# A helical minibinder against a phasin, replacement by replacement

The target, a phasin from Pararhodospirillum (possibly one domain of it): MMKSYEDLVKFNKDNLEAATTFTETLSKGMEEVYREAFGYAGKSVDTAIEASKAIASCKTPVEVATVQSKIFKDSVEAFIAQSRKVTEMTNTTLKSAMEPVSARSRELMNSFSLKTA

The starting minibinder, 67 residues long: DDDDEEDEKKITKLAKIAATTKDRLTKTISIILIIRVLLARSHRKMMKFFRGLRKFLRKNKKLLINQ

In silico complex, binder last:
């Protein structure tokens, strides 16, 4: 039954399927996180260009200080928002990737319990 | 590869502008544009890696889970 050649083949196939699904889900999620991070980095580059132009347009030290303060505040807020988004995307990916592993583990535990009962 | 060669040409041109210009704004923007080229290169390489990995995983999954 569970010890026949056919049972061993199915056991290995089911484990490979779970491992493949885990890796595929992780890969897809990692790609999404990198795409998000690149988008933020590109936006940050564009913001840096605009900040350079704004500072170059200042005529007084007070104007420079004001513009620099606003740029810094906006940058910190954007970084915090980006960090929260990436953390959430990473957590979602990990939960989704672990689901097939958890389901396979429950199947094995149920099979063992039935066998020992 | 050809995209990496084009990127190096852009970086060389921008670095020359940054080194020779006396305008501080132009120098700063040239340096930032070099960073943009490097970011685009990293993005392309990473996306190529992920596409290759997904293709590999789908091919092996199909072969292993009842043809």
């Amino acid at each position: 039954m569970m010890k026949s050649y056919e049972d061993l083949v199915k056991f290995n196939k089911d484990n490979l399927e779970a491992a493949t699904t885990f890796t595929e889900t992780l890969s897809k999620g990692m790609e999404e996180v990198y795409r998000e991070a690149f988008g933020y980095a590109g936006k940050s580059v564009d913001t840096a260009i605009e900040a350079s132009k704004a500072i170059a347009s200042c005529k007084t030290p007070v104007e420079v200080a004001t513009v620099q303060s606003k740029i810094f505040k906006d940058s910190v807020e954007a970084f915090i928002a980006q960090s929260r988004k990436v953390t959430e995307m990473t957590n979602t990916t990990l939960k989704s990737a672990m689901e097939p592993v958890s389901a396979r583990s429950r199947e094995l535990m149920n099979s063992f319990s039935l066998k020992t009962a | 590869d050809d995209d990496d060669e084009e990127d190096e040409k852009k970086i060389t041109k921008l670095a020359k502008i940054a080194a020779t210009t006396k305008d501080r704004l132009t120098k700063t923007i040239s340096i930032i544009l070099i960073i943009r080229v490097l970011l685009a290169r990293s993005h392309r390489k990473m996306m190529k890696f992920f596409r290759g990995l997904r293709k590999f995983l789908r091919k092996n999954k199909k072969l292993l889970i009842n043809q």

The site is a long helical stretch of the target, from K13 to A56. It mixes nonpolar side chains, including M30, Y34, F38, V45 and I49, with acidic ones such as E24, E31 and D46. The binder lays its second helix along this surface, and every replacement below falls in that helix.

All structures and binding outcomes here come from computation, not from measurement. Each mutant is compared with the template, the highest-ranking design up to that point.

## The middle of the binding helix

Q: What does I35L/R36V do to the starting design?

A: The mutant ranks lower. Binder I35 only grazes target V45, while R36 rests against V45 and forms a salt bridge with target D46. The mutant cannot be placed reliably, so its contacts are unknown. Valine cannot form a salt bridge, which is a plausible cause, but the two replacements are not separated here.

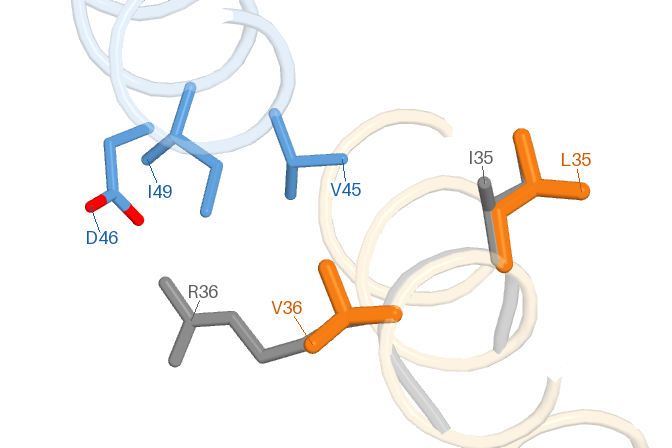
I35L/R36V laid onto the template's pose near target V45, D46 and I49, with old side chains in gray, new ones in orange and target residues in blue. Dashes in these pictures mark polar contacts in a single prediction; the discussion ignores those that don't recur across predictions.

Q: How does H43I fare?

A: The modelled interaction gets weaker. Binder H43 lies against target F38, and with isoleucine there is no dependable pose. A flat histidine ring may suit its aromatic neighbor better than a branched aliphatic group does.

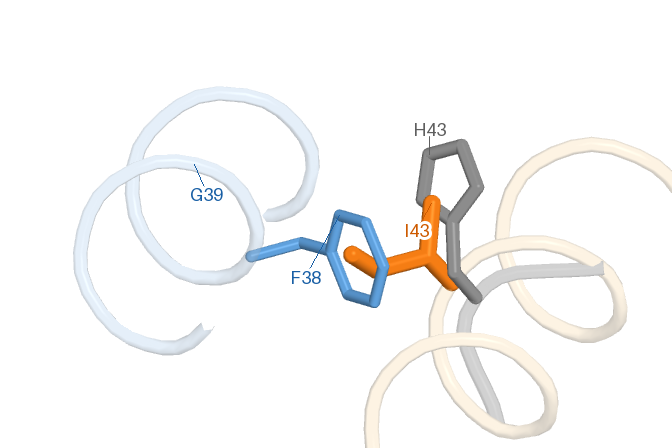
H43I laid onto the template's pose, with target F38 and G39.

## Around target M30, Y34 and F38

Q: What happens with L33M/F50L?

A: This pair ranks below the template. Binder L33 has only marginal contact with target I49, whereas F50 covers target M30, E31 and Y34. The mutant's position is uncertain. Losing the broad ring looks like the likelier cause, though L33M could contribute.

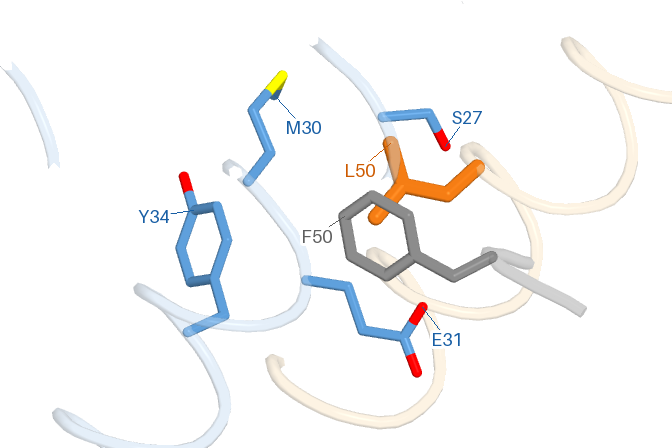
F50L beside target S27, M30, E31 and Y34.

Q: And F50M on its own?

A: It also ranks lower, with no trustworthy pose. Methionine is hydrophobic, but it is slimmer and more flexible than phenylalanine. The result suggests that the patch formed by target M30, E31 and Y34 needs a particular shape as well as a nonpolar partner.

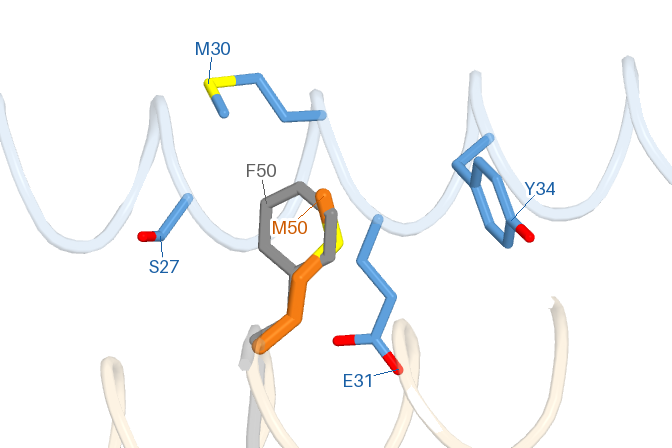
F50M beside target S27, M30, E31 and Y34.

Q: Where does L39A/M46K land?

A: Below the template. Binder L39 contacts target F38 and A41, and binder M46 leans on target Y34. The mutant strips most of the side chain from one position and puts a charge at the other, and it has no reliable placement. Either change could be responsible.

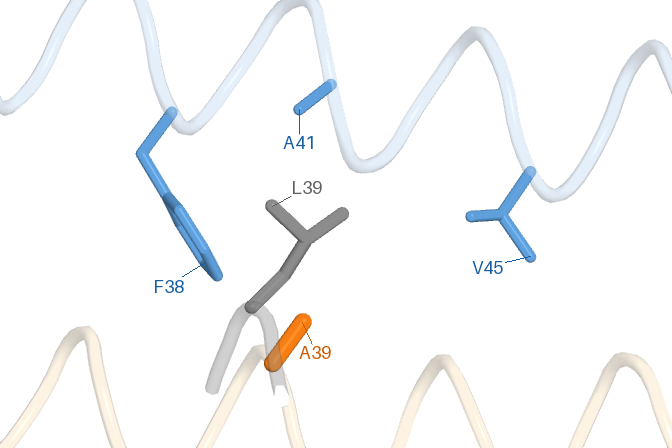
L39A beside target F38, A41 and V45.

Q: What about H43V?

A: The predicted interaction weakens, and again the binder's position is unresolved. Like isoleucine, valine lacks the ring that binder H43 sets against target F38. Both also branch close to the backbone, which helices tend to disfavor, so ring loss is only one possible reason.

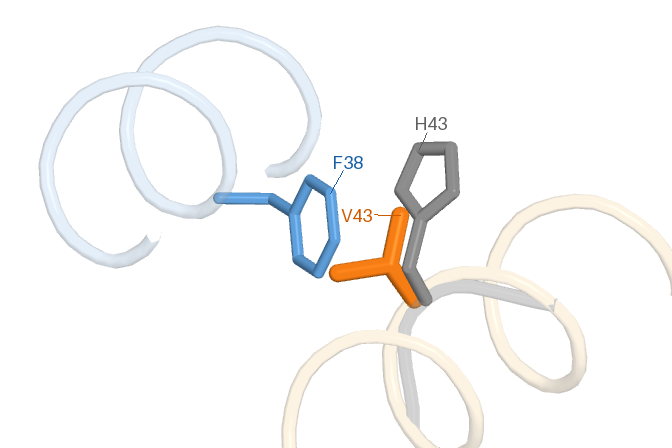
H43V laid onto the template's pose, with target F38.

## From target K13 to A41

Q: Does L53V change the ranking?

A: Hardly at all, and the template stays. Binder L53 sits against target S27, which the shorter valine only brushes. Elsewhere, binder K61 gains a salt bridge with target E24. The S27 contact may matter little, or the gain may offset the loss.

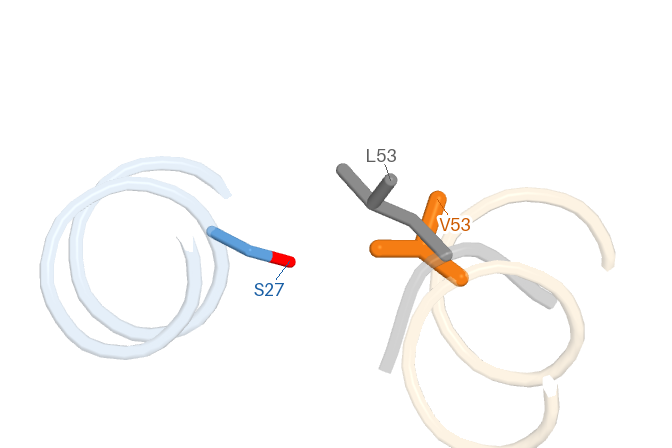
L53V beside target S27.

Q: What comes of L39I/I65L?

A: The modelled interaction gets stronger, and this mutant becomes the template. Binder I39 keeps leucine's contact with target A41 but gives up F38. At the end of the helix, binder L65 retains contact with target K13 and E17 and adds a backbone hydrogen bond to K13.

The bridge from binder K61 to target E24 appears too, though it came without a net gain in L53V. Leucine may finish the helix more comfortably than isoleucine, but neither replacement can be credited alone.

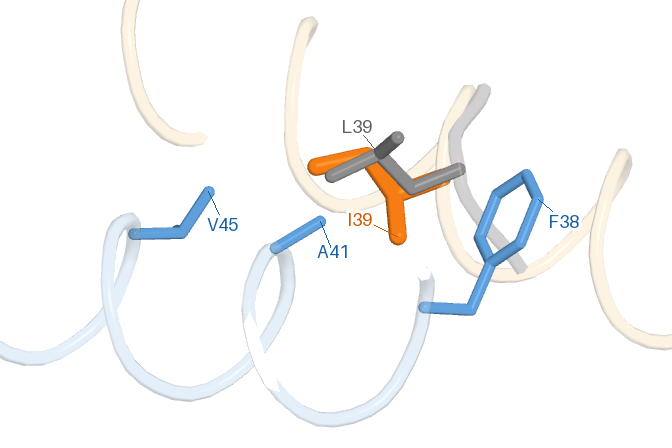
L39I beside target F38, A41 and V45.

Q: How does M46S do on this template?

A: It ranks higher and is carried forward. Binder M46 lay against target Y34, while serine makes only light contact with Y34 and F38. Farther along, binder I29 regains a contact with target I49 that it had in the starting design.

The local contacts do not explain the gain. A small side chain may let the helices settle together, which would also fit the lower rank of the earlier mutant carrying a long lysine here.

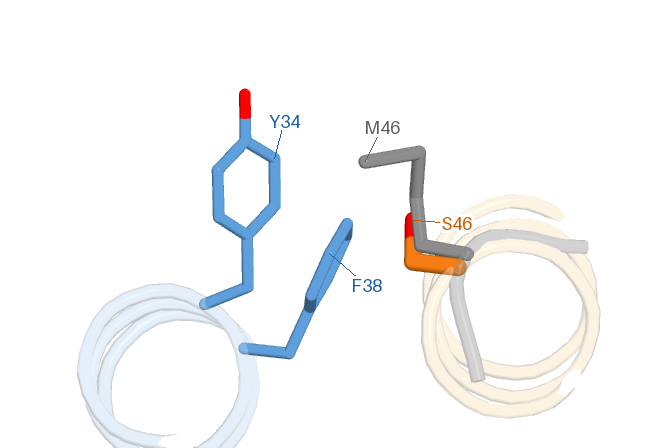
M46S beside target Y34 and F38.

## The salt bridges to target D46 and E31

Q: What is the effect of R36L?

A: The modelled interaction gets much weaker, and no credible pose remains. Leucine could in principle replace the nonpolar contact of binder R36 with target V45, but it cannot pair with target D46. With valine also ranking lower in the earlier pair, the positive charge looks important.

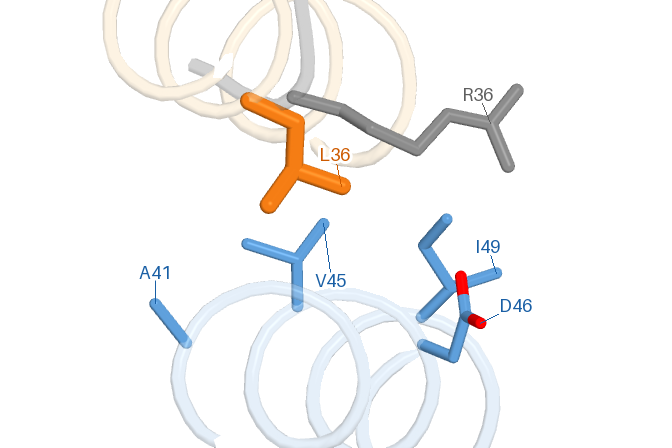
R36L laid onto the template's pose, with target A41, V45, D46 and I49.

Q: How does R54Y compare with the template?

A: It ranks far lower. Binder R54 runs alongside target K28 and forms a salt bridge with target E31, while the tyrosine mutant cannot be positioned with any certainty. Tyrosine is large and can form hydrogen bonds, but it is neutral. The lost charge pair is the likely cause, although the rigid ring may also fit poorly.

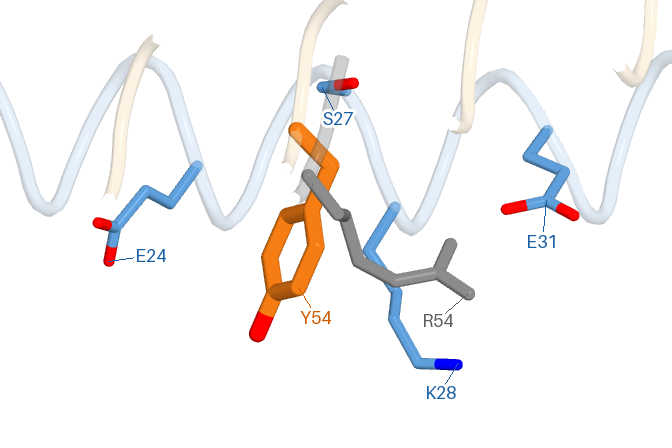
R54Y beside target E24, S27, K28 and E31.

## Along target M30 to S52

Q: What follows from I32L?

A: The predicted interaction strengthens, making this the new template. Binder L32 meets target A48 and I49, just as isoleucine did. The gains are nearby: binder L33 now settles against target I49, and binder R36 against target G42. Moving the side chain's branch away from the backbone may let this section of helix sit more snugly.

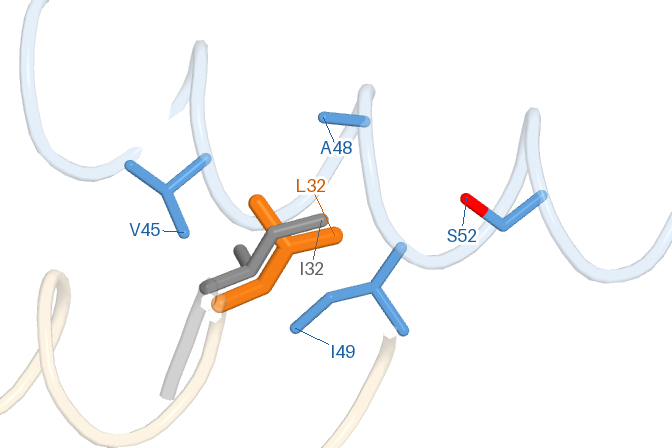
I32L beside target V45, A48, I49 and S52.

Q: What does F50Y do?

A: The mutant ranks lower. Binder Y50 contacts target M30, E31 and Y34, exactly as phenylalanine does, so the contacts offer no explanation. The added hydroxyl may be awkward to accommodate against a largely nonpolar patch. Phenylalanine outranks every alternative tried here.

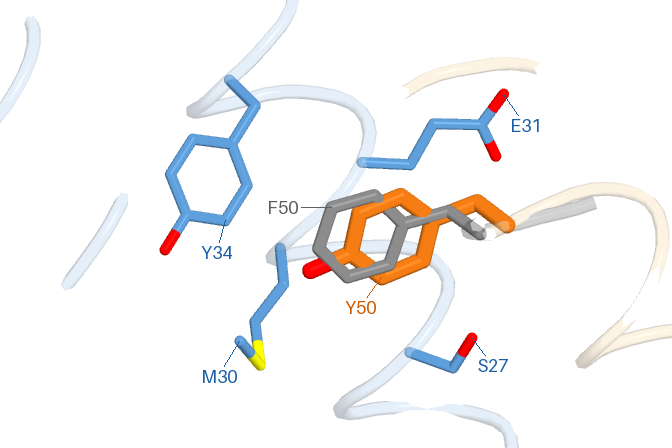
F50Y beside target S27, M30, E31 and Y34.

Q: And R36K?

A: The ranking is essentially unchanged, so arginine stays. Lysine keeps the contact with target V45 and the salt bridge with target D46. It loses arginine's contact with target G42, including a hydrogen bond to that residue's backbone. Set beside the valine and leucine mutants, this suggests that a long, positive side chain matters more than the hydrogen bond.

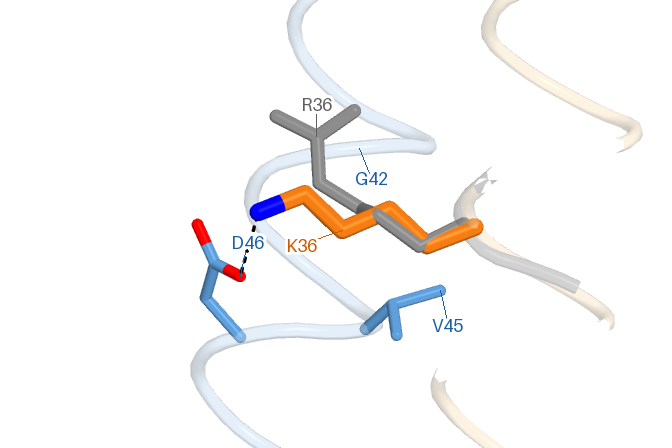
R36K beside target G42, V45 and D46.

Q: How does L32F/H43M turn out?

A: It falls far below the template, and the binder shifts on the target. Binder position 32 moves from target A48 and I49 to S44 and V45, while position 43 leaves target F38 for E31 and Y34.

Other binder residues follow. L25 trades target A56 for A48, I29 trades target K53 for V45, L33 loses target I49, and R36 picks up target F38. The binder appears to slide by about a helical turn. The bulk at 32, the missing histidine or both could be behind it.

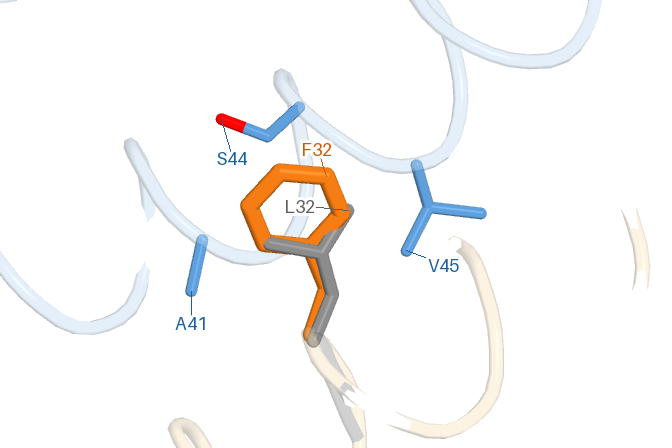
L32F with the old binder laid onto the new pose, beside target A41, S44 and V45.

Q: What does S42G do?

A: The modelled interaction stays about the same, and the template keeps its serine. Binder S42 touches target F38, a contact that nearly vanishes with glycine, while binder I39 gains contact with target G42. These small changes may cancel out.

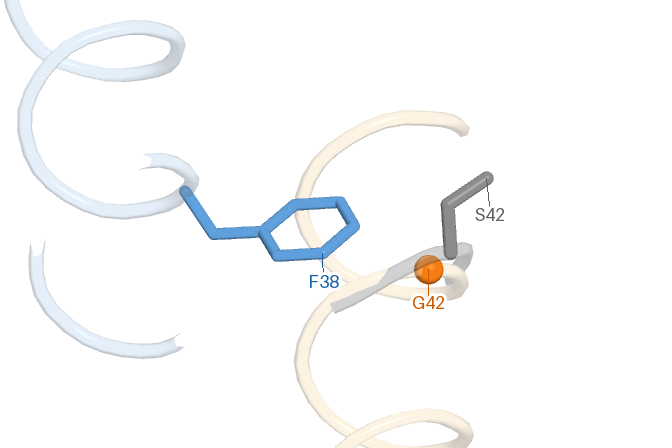
S42G beside target F38.

## What this target wants from a binder

The best design overall carries I32L/L39I/M46S/I65L. It ranks far above the starting design, and its interface is predicted with confidence.

Its sequence: DDDDEEDEKKITKLAKIAATTKDRLTKTISILLIIRVLIARSHRKSMKFFRGLRKFLRKNKKLLLNQ

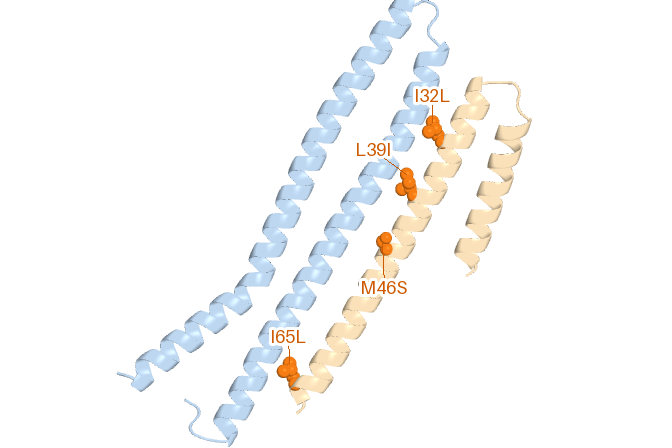
The whole final complex, with the target in pale blue, the binder in pale orange and the side chains that differ from the start as orange spheres.

The predictions favor a long helix with two positive anchors. Binder position 36 pairs with target D46 and accepts arginine or lysine, while binder R54 pairs with target E31. Every mutant that removes either charge ranks lower.

Between the anchors, the predictions favor two rings: binder H43 against target F38, and binder F50 against target M30, E31 and Y34. Binder position 46 does better with a small serine than with methionine. At binder position 32, leucine is preferred against target A48 and I49, with L25, I29 and L33 extending that nonpolar face. Binder I39 and L65 are supported only as a pair, and positions 42 and 53 tolerate the smaller residues tried.

The changes to avoid, according to these predictions, are neutral side chains at binder positions 36 and 54, branched aliphatic ones at 43, methionine or tyrosine at 50, and the combinations L33M/F50L, L39A/M46K and L32F/H43M.